# A minibinder interface on a Streptomyces DUF2690 domain-containing protein

The target, a DUF2690 domain-containing protein from Streptomyces, has the sequence: MFTAMPYVRESAAGPTVAPPGCRGAACDGEDPESQGCTTPGTDFGAVAEAAFPGGARMEIRHSAHCGALWARVWLAQDRDRIELRVPGRPTRQAVVRDRHDADGYVCTRMTGGAPEGAEACLLPADGGPERCFTA

The starting design, a 68-residue minibinder, has the sequence: QLKPFTPAEEEFLQILPDDGDEAIETLSPEEAAEYYRQKYEYYLRRYGNSPNADFYRQVYEILKRRLQ

Predicted structure:
Amino acid sequence: MFTAMPYVRESAAGPTVAPPGCRGAACDGEDPESQGCTTPGTDFGAVAEAAFPGGARMEIRHSAHCGALWARVWLAQDRDRIELRVPGRPTRQAVVRDRHDADGYVCTRMTGGAPEGAEACLLPADGGPERCFTA
Amino acid sequence: QLKPFTPAEEEFLQILPDDGDEAIETLSPEEAAEYYRQKYEYYLRRYGNSPNADFYRQVYEILKRRLQ
Repeated sequence: MFTAMPYVRESAAGPTVAPPGCRGAACDGEDPESQGCTTPGTDFGAVAEAAFPGGARMEIRHSAHCGALWARVWLAQDRDRIELRVPGRPTRQAVVRDRHDADGYVCTRMTGGAPEGAEACLLPADGGPERCFTA
Repeated sequence: QLKPFTPAEEEFLQILPDDGDEAIETLSPEEAAEYYRQKYEYYLRRYGNSPNADFYRQVYEILKRRLQ
């Protein structure tokens, strides 16, 4: 008595890059690393970049693989905040924390969508004016 | 004795970023396999079964196969 098994093909032809864990709106609030939006060989990178007084540098990043955006900062000061702002969407905020910045990068969670109109902002811990740039 | 990479394996390994290629080129075969086993475990522990963990698992298996 033989039953046909549901077909799930293993990679018989060799290694392949896995699909992303989310696409578009499903990426909202998700972490780009956990969703495979930064998997080697996939199409992702900075779509805009800024350098700020005080030395901080920030990017708006986009993954075509996931169809989503996030912001990242390095060389920022302890307790600085960054935000990703996409019109009509929730603001994504991240905080620079001194004991957890081992690699020097701090990222927001994602917002699904295309990069046009996206804005990233640095909000200095010292109370100085926020500084923003657009994709 | 090291087995050669298969054509499919060579194509996949071309995906690696420059620092990953450097590890394979500069470490012994055993050390390179261990490097990628540790990368796989790092991503697995931090993010679970994720596309990044799966990618590094495959690199490790390719390098380990050659040691057989």

The site consists mostly of loops. A stretch of the target around P15, T16 and A18 lies beside a short helix, E33 to Q35, and the loop that follows it through G36, T39, P40 and G41. Much of this surface is proline, glycine and threonine, with E33 supplying a negative charge. The binder meets it with helices 1, 3 and 4.

All structures here are computed, as is every judgment of whether a change raises, lowers or preserves binding. Each step mutates the best design so far and is compared with it.

## The contacts around target P15, T16 and E33

Step 1 makes I62->S in binder helix 4, where the isoleucine packs against target P15. Predicted affinity falls below that of the starting design. The variant has no reliably modelled binding mode. A proline ring offers a nonpolar surface, and a small, polar serine probably covers it less well than isoleucine does.

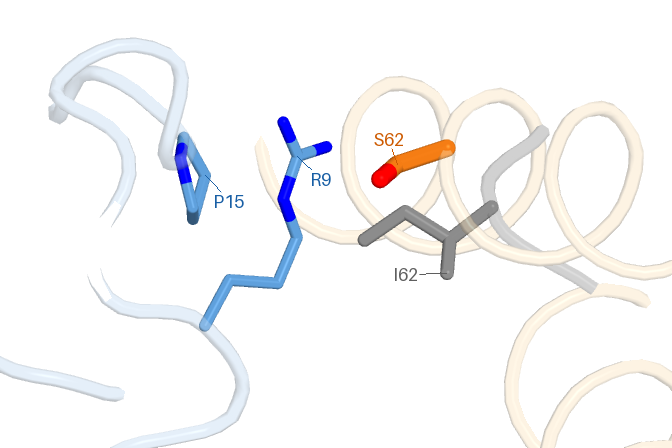
The I62->S mutation is shown near target R9 and P15, with the old side chain in gray, the new one in orange and target residues in blue. Here and below, any dashes link polar atoms that lie close in one sampled model; a bond that most other predictions lack is treated as absent in the text.

Step 2 makes D54->N, also in helix 4, where the aspartate only grazes target T16 and A18. The variant is predicted to underperform the starting design, and its placement on the target is uncertain. Asparagine keeps roughly the same shape but removes the charge. Such light contacts do not explain the loss.

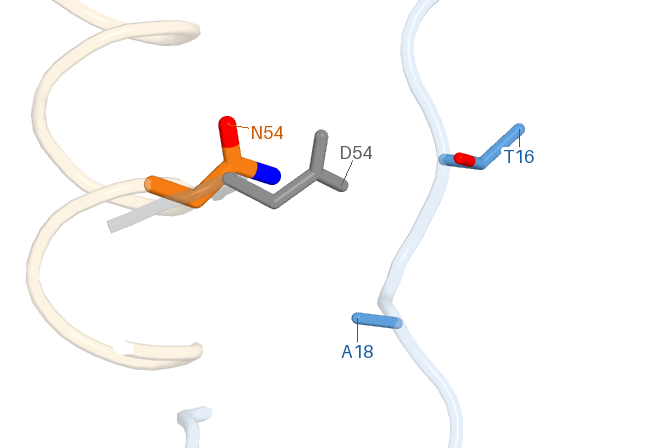
The D54->N mutation is shown with target T16 and A18.

Step 3 makes Y47->Q in binder helix 3, replacing a ring that rests on target E33 and S34. This variant is predicted to bind far less strongly, and no dependable complex emerges for it. Glutamine can form hydrogen bonds, but it lacks the broad, flat face that tyrosine lays against the target helix, which is the likely cost.

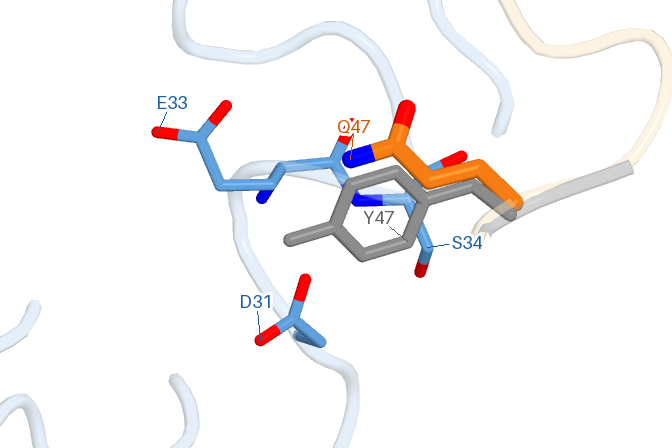
The Y47->Q variant is laid onto the earlier design's pose, beside target D31, E33 and S34.

Step 4 makes Y47->N/D54->Y, changing both the ring on target E33 and S34 and the aspartate at the edge of T16 and A18. The expectation is that the pair greatly weakens binding. The new contacts cannot be assigned with confidence. The result fits a need for the ring at position 47, but the added bulk at position 54 could also contribute.

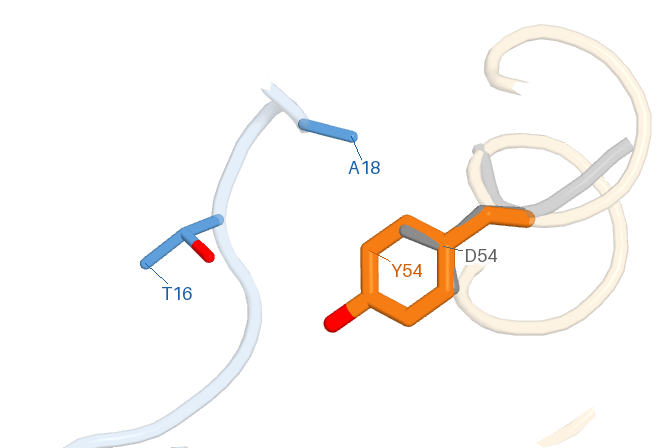
D54->Y is shown near target T16 and A18, with the variant laid onto the earlier design's pose.

Step 5 examines F12->L/D54->M. The phenylalanine, in binder helix 1, lies against target P15 and T16, while the aspartate brushes T16 and A18. Modelled binding is sharply diminished, leaving no well-defined complex. Aromatic rings pack well against proline, and leucine may be a poor substitute, although this step cannot separate that effect from the change at position 54.

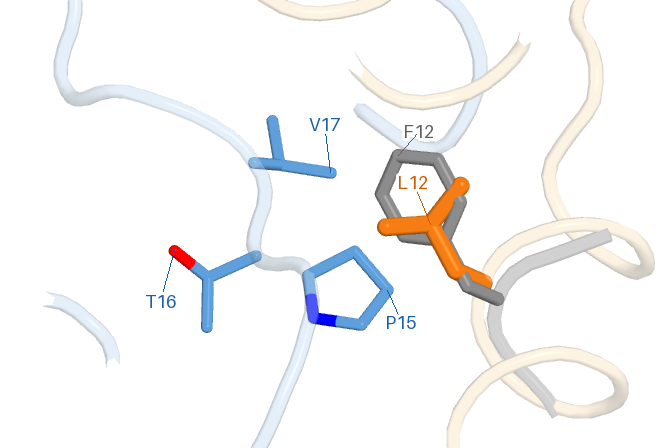
F12->L is shown near target P15, T16 and V17, with the variant laid onto the earlier design's pose.

## The region around target T39 and P40, and the supporting helices

Step 6 makes N52->H in binder helix 4. The asparagine hydrogen-bonds to target E33, T38 and T39, including the backbone of T39, and also packs against T39. Predicted affinity stands far below that of the starting design, which remains the best design so far. The variant's position on the target is unresolved. One possible reason is that the histidine ring is too large for the space between the target's helix and loop.

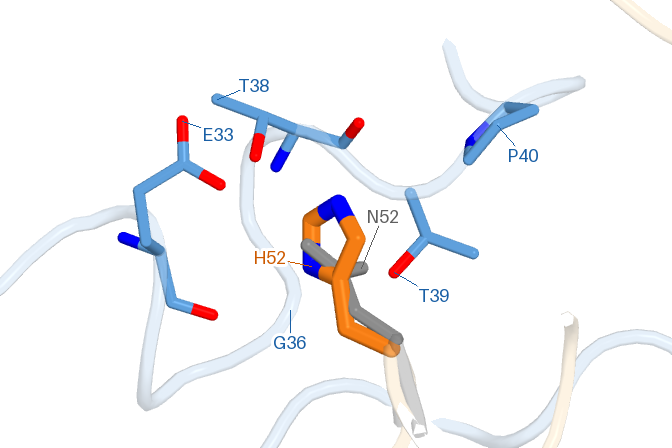
The N52->H variant is laid onto the earlier design's pose, beside target E33, G36, T38, T39 and P40.

Step 7 makes I15->L/D19->V in binder helix 1. The isoleucine packs against target P40 and G41, whereas the aspartate has no persistent contact with the target. The variant is predicted to outperform the starting design, and both mutations are carried forward. Binder L15 now rests on target G41, and V19 has no lasting contact in this model, so the contacts do not account for the gain. Leucine may suit the helix better, or removing a negative charge near an acidic site may help, but neither mutation is tested alone.

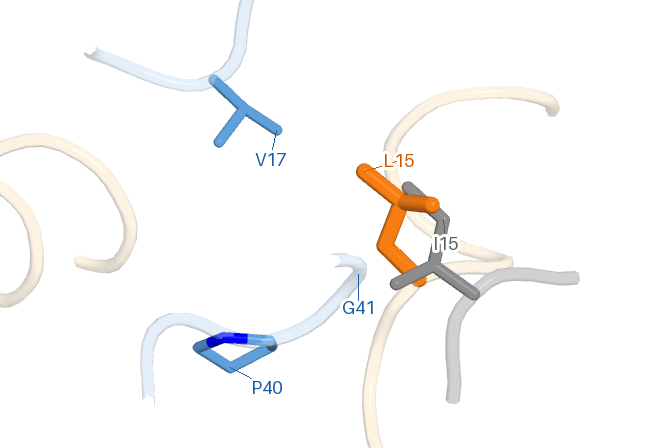
The I15->L mutation is shown with target V17, P40 and G41.

Step 8 makes R37->I in binder helix 3, at a position with no regular target contact. The variant is expected to bind far less strongly than the best design so far, and it cannot be placed reliably. No lost interface contact explains this. Exchanging a long, charged side chain for a branched, nonpolar one may disturb the binder's own fold.

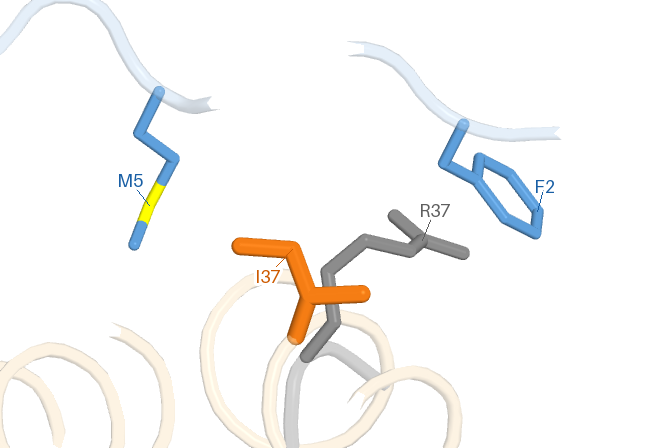
The R37->I variant is laid onto the earlier design's pose, with target F2 and M5 drawn.

Step 9 makes F55->L in binder helix 4, where the ring packs against target T39 and P40. The mutation is expected to weaken binding greatly, and the model settles on no clear arrangement. Leucine is still hydrophobic, so nonpolar character alone seems insufficient. The reach and flat face of phenylalanine probably matter for covering this threonine and proline.

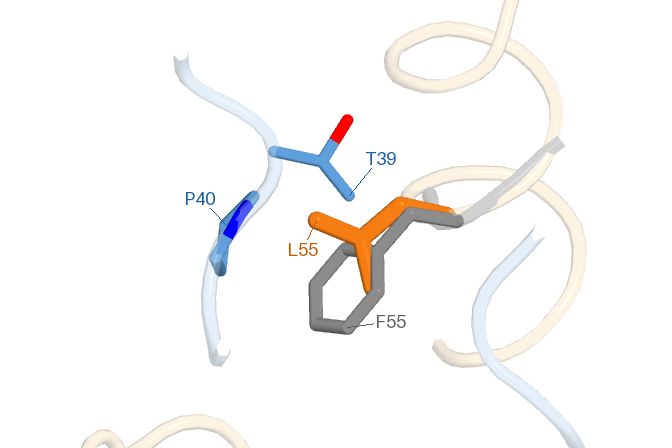
The F55->L variant is laid onto the earlier design's pose, beside target T39 and P40.

Step 10 examines P51->I in helix 4, where the proline sits against target Q35 and G36. Computed binding is greatly reduced, with no trustworthy structure for the complex. Glycine lets a partner come very close to the target backbone, and a compact proline suits such an approach. Isoleucine may crowd this spot, and it also gives up proline's restraint on the binder backbone.

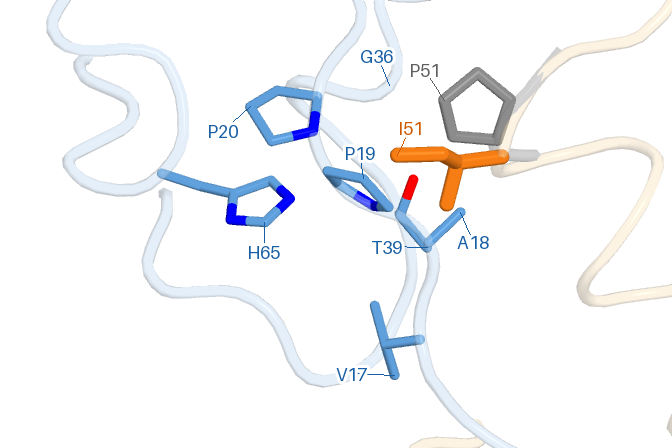
The P51->I variant is laid onto the earlier design's pose, with target V17, A18, P19, P20, G36 and T39 among the residues drawn.

Step 11 makes Y60->K in helix 4, replacing a tyrosine that does not consistently touch the target. Predicted affinity stands far below that of the best design so far, and the binding mode becomes uncertain. Target contacts offer no explanation. The ring may help hold the binder's helices together in a way that a flexible, charged lysine cannot.

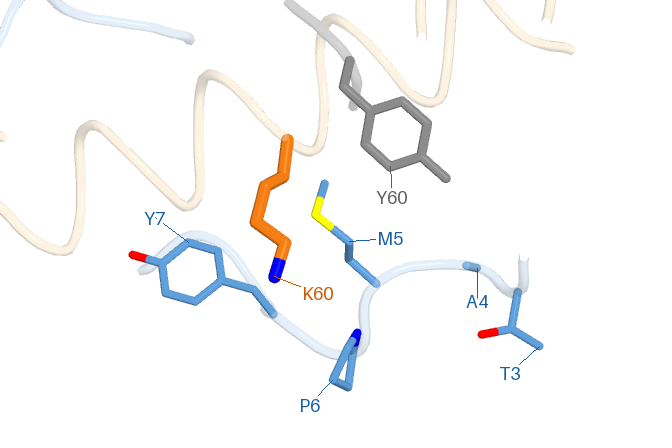
The Y60->K variant is laid onto the earlier design's pose, with target T3, A4, M5, P6 and Y7 drawn.

## The interface from target P15 to E33 and P40

Step 12 makes F12->I in binder helix 1, changing only the ring that lies on target P15 and T16. The variant is predicted to underperform the best design so far by a wide margin, and it yields no convincing complex. Unlike step 5, this step isolates position 12. Both results are consistent with an aromatic face fitting target P15 better than a smaller aliphatic side chain does.

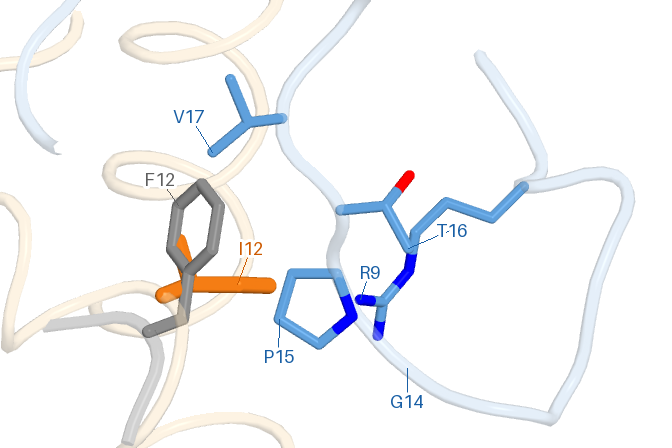
The F12->I variant is laid onto the earlier design's pose, beside target R9, G14, P15, T16 and V17.

Step 13 makes N52->P in binder helix 4, replacing the asparagine that packs on target T39 and hydrogen-bonds to E33, T38 and T39. The variant is predicted to bind more strongly, and it becomes the best design so far.

The proline only skims target E33, S34, G36 and T39, but binder helix 3 gains contacts with E33: Y43 packs against it, R46 forms a salt bridge with it, and Y47 hydrogen-bonds to it. A compact proline may stiffen the start of helix 4 and leave E33 free to engage these partners. Together with the histidine result in step 6, this suggests that size and backbone shape matter more at position 52 than hydrogen bonding does.

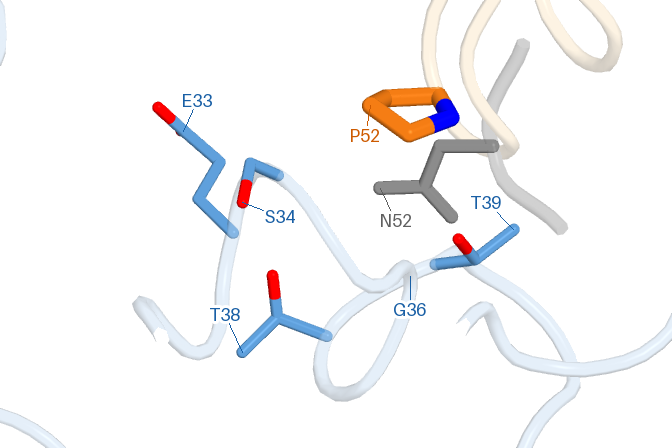
The N52->P mutation is shown with target E33, S34, G36, T38 and T39.

Step 14 makes P17->L in binder helix 1, where the proline packs against target P40. The mutation is expected to strengthen binding, and it is carried forward. The leucine itself makes no sustained target contact. Instead, binder V19 now packs against target P40, F55 reaches target V17, and Y43 hydrogen-bonds to target E33. The benefit therefore appears indirect: removing the proline may let this part of the binder settle differently, with V19 taking over the contact on P40.

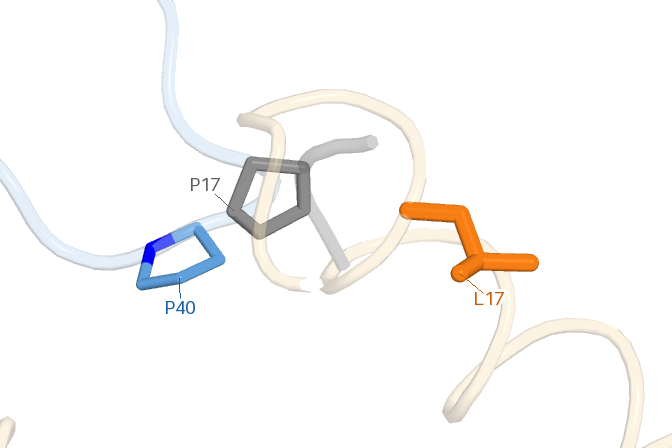
The P17->L mutation is shown with target P40.

## Binder helix 1 along the target loops

Step 15 examines A8->G, at an alanine that lightly touches target G14 and P15. Predicted binding is essentially unaffected, and the best design so far keeps its alanine. The glycine retains a faint contact with P15. The methyl group at this edge of the interface seems to contribute little.

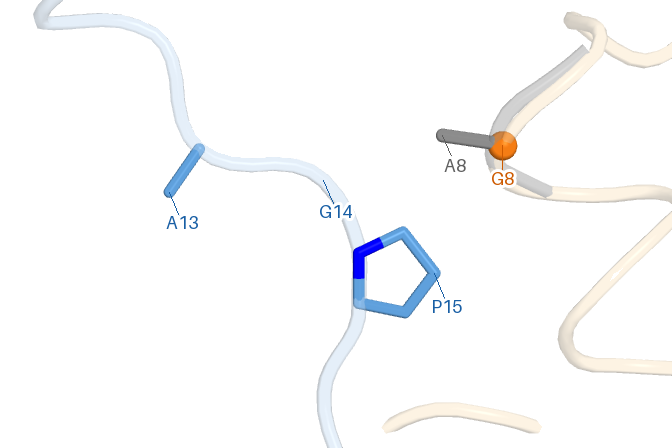
The A8->G mutation is shown with target A13, G14 and P15.

Step 16 makes A8->I/F12->L, changing both the alanine bordering target G14 and P15 and the ring on P15 and T16. Predicted affinity stands far below that of the best design so far, and no reliable binding mode is found. Losing the ring could be enough, since every replacement tried at position 12 accompanies a large drop. Isoleucine at position 8 might also crowd the target loop, but its share is unknown.

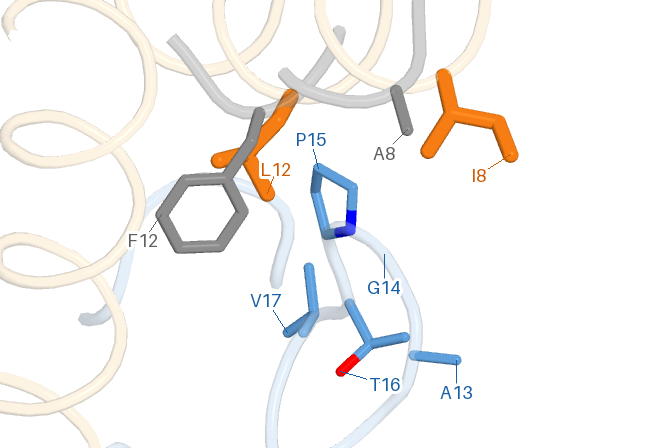
The A8->I/F12->L mutations are shown with target A13, G14, P15, T16 and V17.

Step 17 makes L15->Q in helix 1, where the leucine now packs against both P40 and G41 of the target. The variant is predicted to underperform the best design so far and is not kept. Glutamine packs against the same residues, so the difference probably lies in its chemistry. A polar amide is less suited than leucine to burial against a proline ring and a glycine.

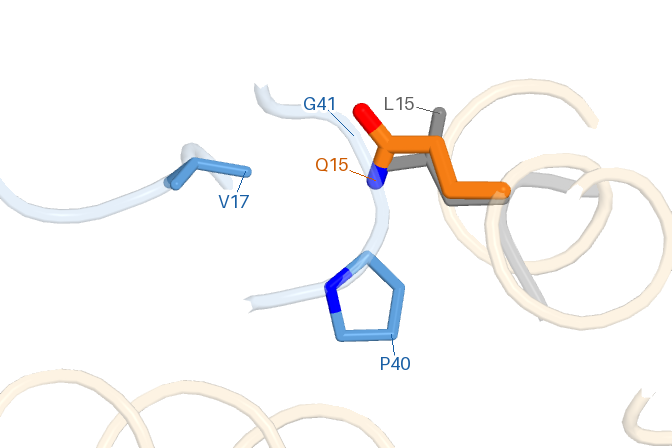
The L15->Q mutation is shown with target V17, P40 and G41.

## The resulting design

The best design overall is the one from step 14, carrying I15->L/P17->L/D19->V/N52->P. It is predicted to bind far better than the starting design, and its interface is modelled with confidence.

Its sequence is: QLKPFTPAEEEFLQLLLDVGDEAIETLSPEEAAEYYRQKYEYYLRRYGNSPPADFYRQVYEILKRRLQ

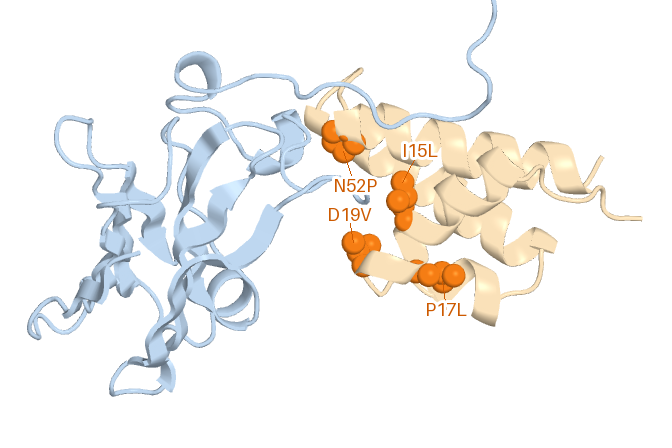
The final complex is shown with the target in pale blue, the binder in pale orange and the side chains that differ from the start as orange spheres.

## What the target wants from a binder

The predictions favor aromatic and nonpolar cover for the target's loop prolines. Binder F12 lies on target P15 and T16, I62 adds packing on P15, and F55 spans target V17, T39 and P40. Positions 12 and 55 appear to need a ring, and position 62 a sizeable hydrophobic side chain. Binder L15 covers target P40 and G41, with V19 also on P40. Binder Q58, which is never varied, packs on target P15 and hydrogen-bonds to the backbone of T16.

On the acidic side of the site, the models favor hydrogen-bond donors and a positive charge. Binder Y43 and Y47 both pack against target E33 and hydrogen-bond to it, while R46 supplies a salt bridge. Y47 also rests on target S34 and hydrogen-bonds to D31, and it is the only one of the three tested by mutation. Nearby, compact prolines are favored at binder positions 51 and 52, close to target G36. Leucine is preferred to proline at position 17, apparently for the contacts it allows elsewhere.

The predictions argue against aliphatic replacements for F12 or F55, polar side chains at positions 15 and 62, loss of the Y47 ring, and bulkier residues at positions 51 and 52. They also favor keeping binder R37, D54 and Y60, even though these residues make little or no contact with the target.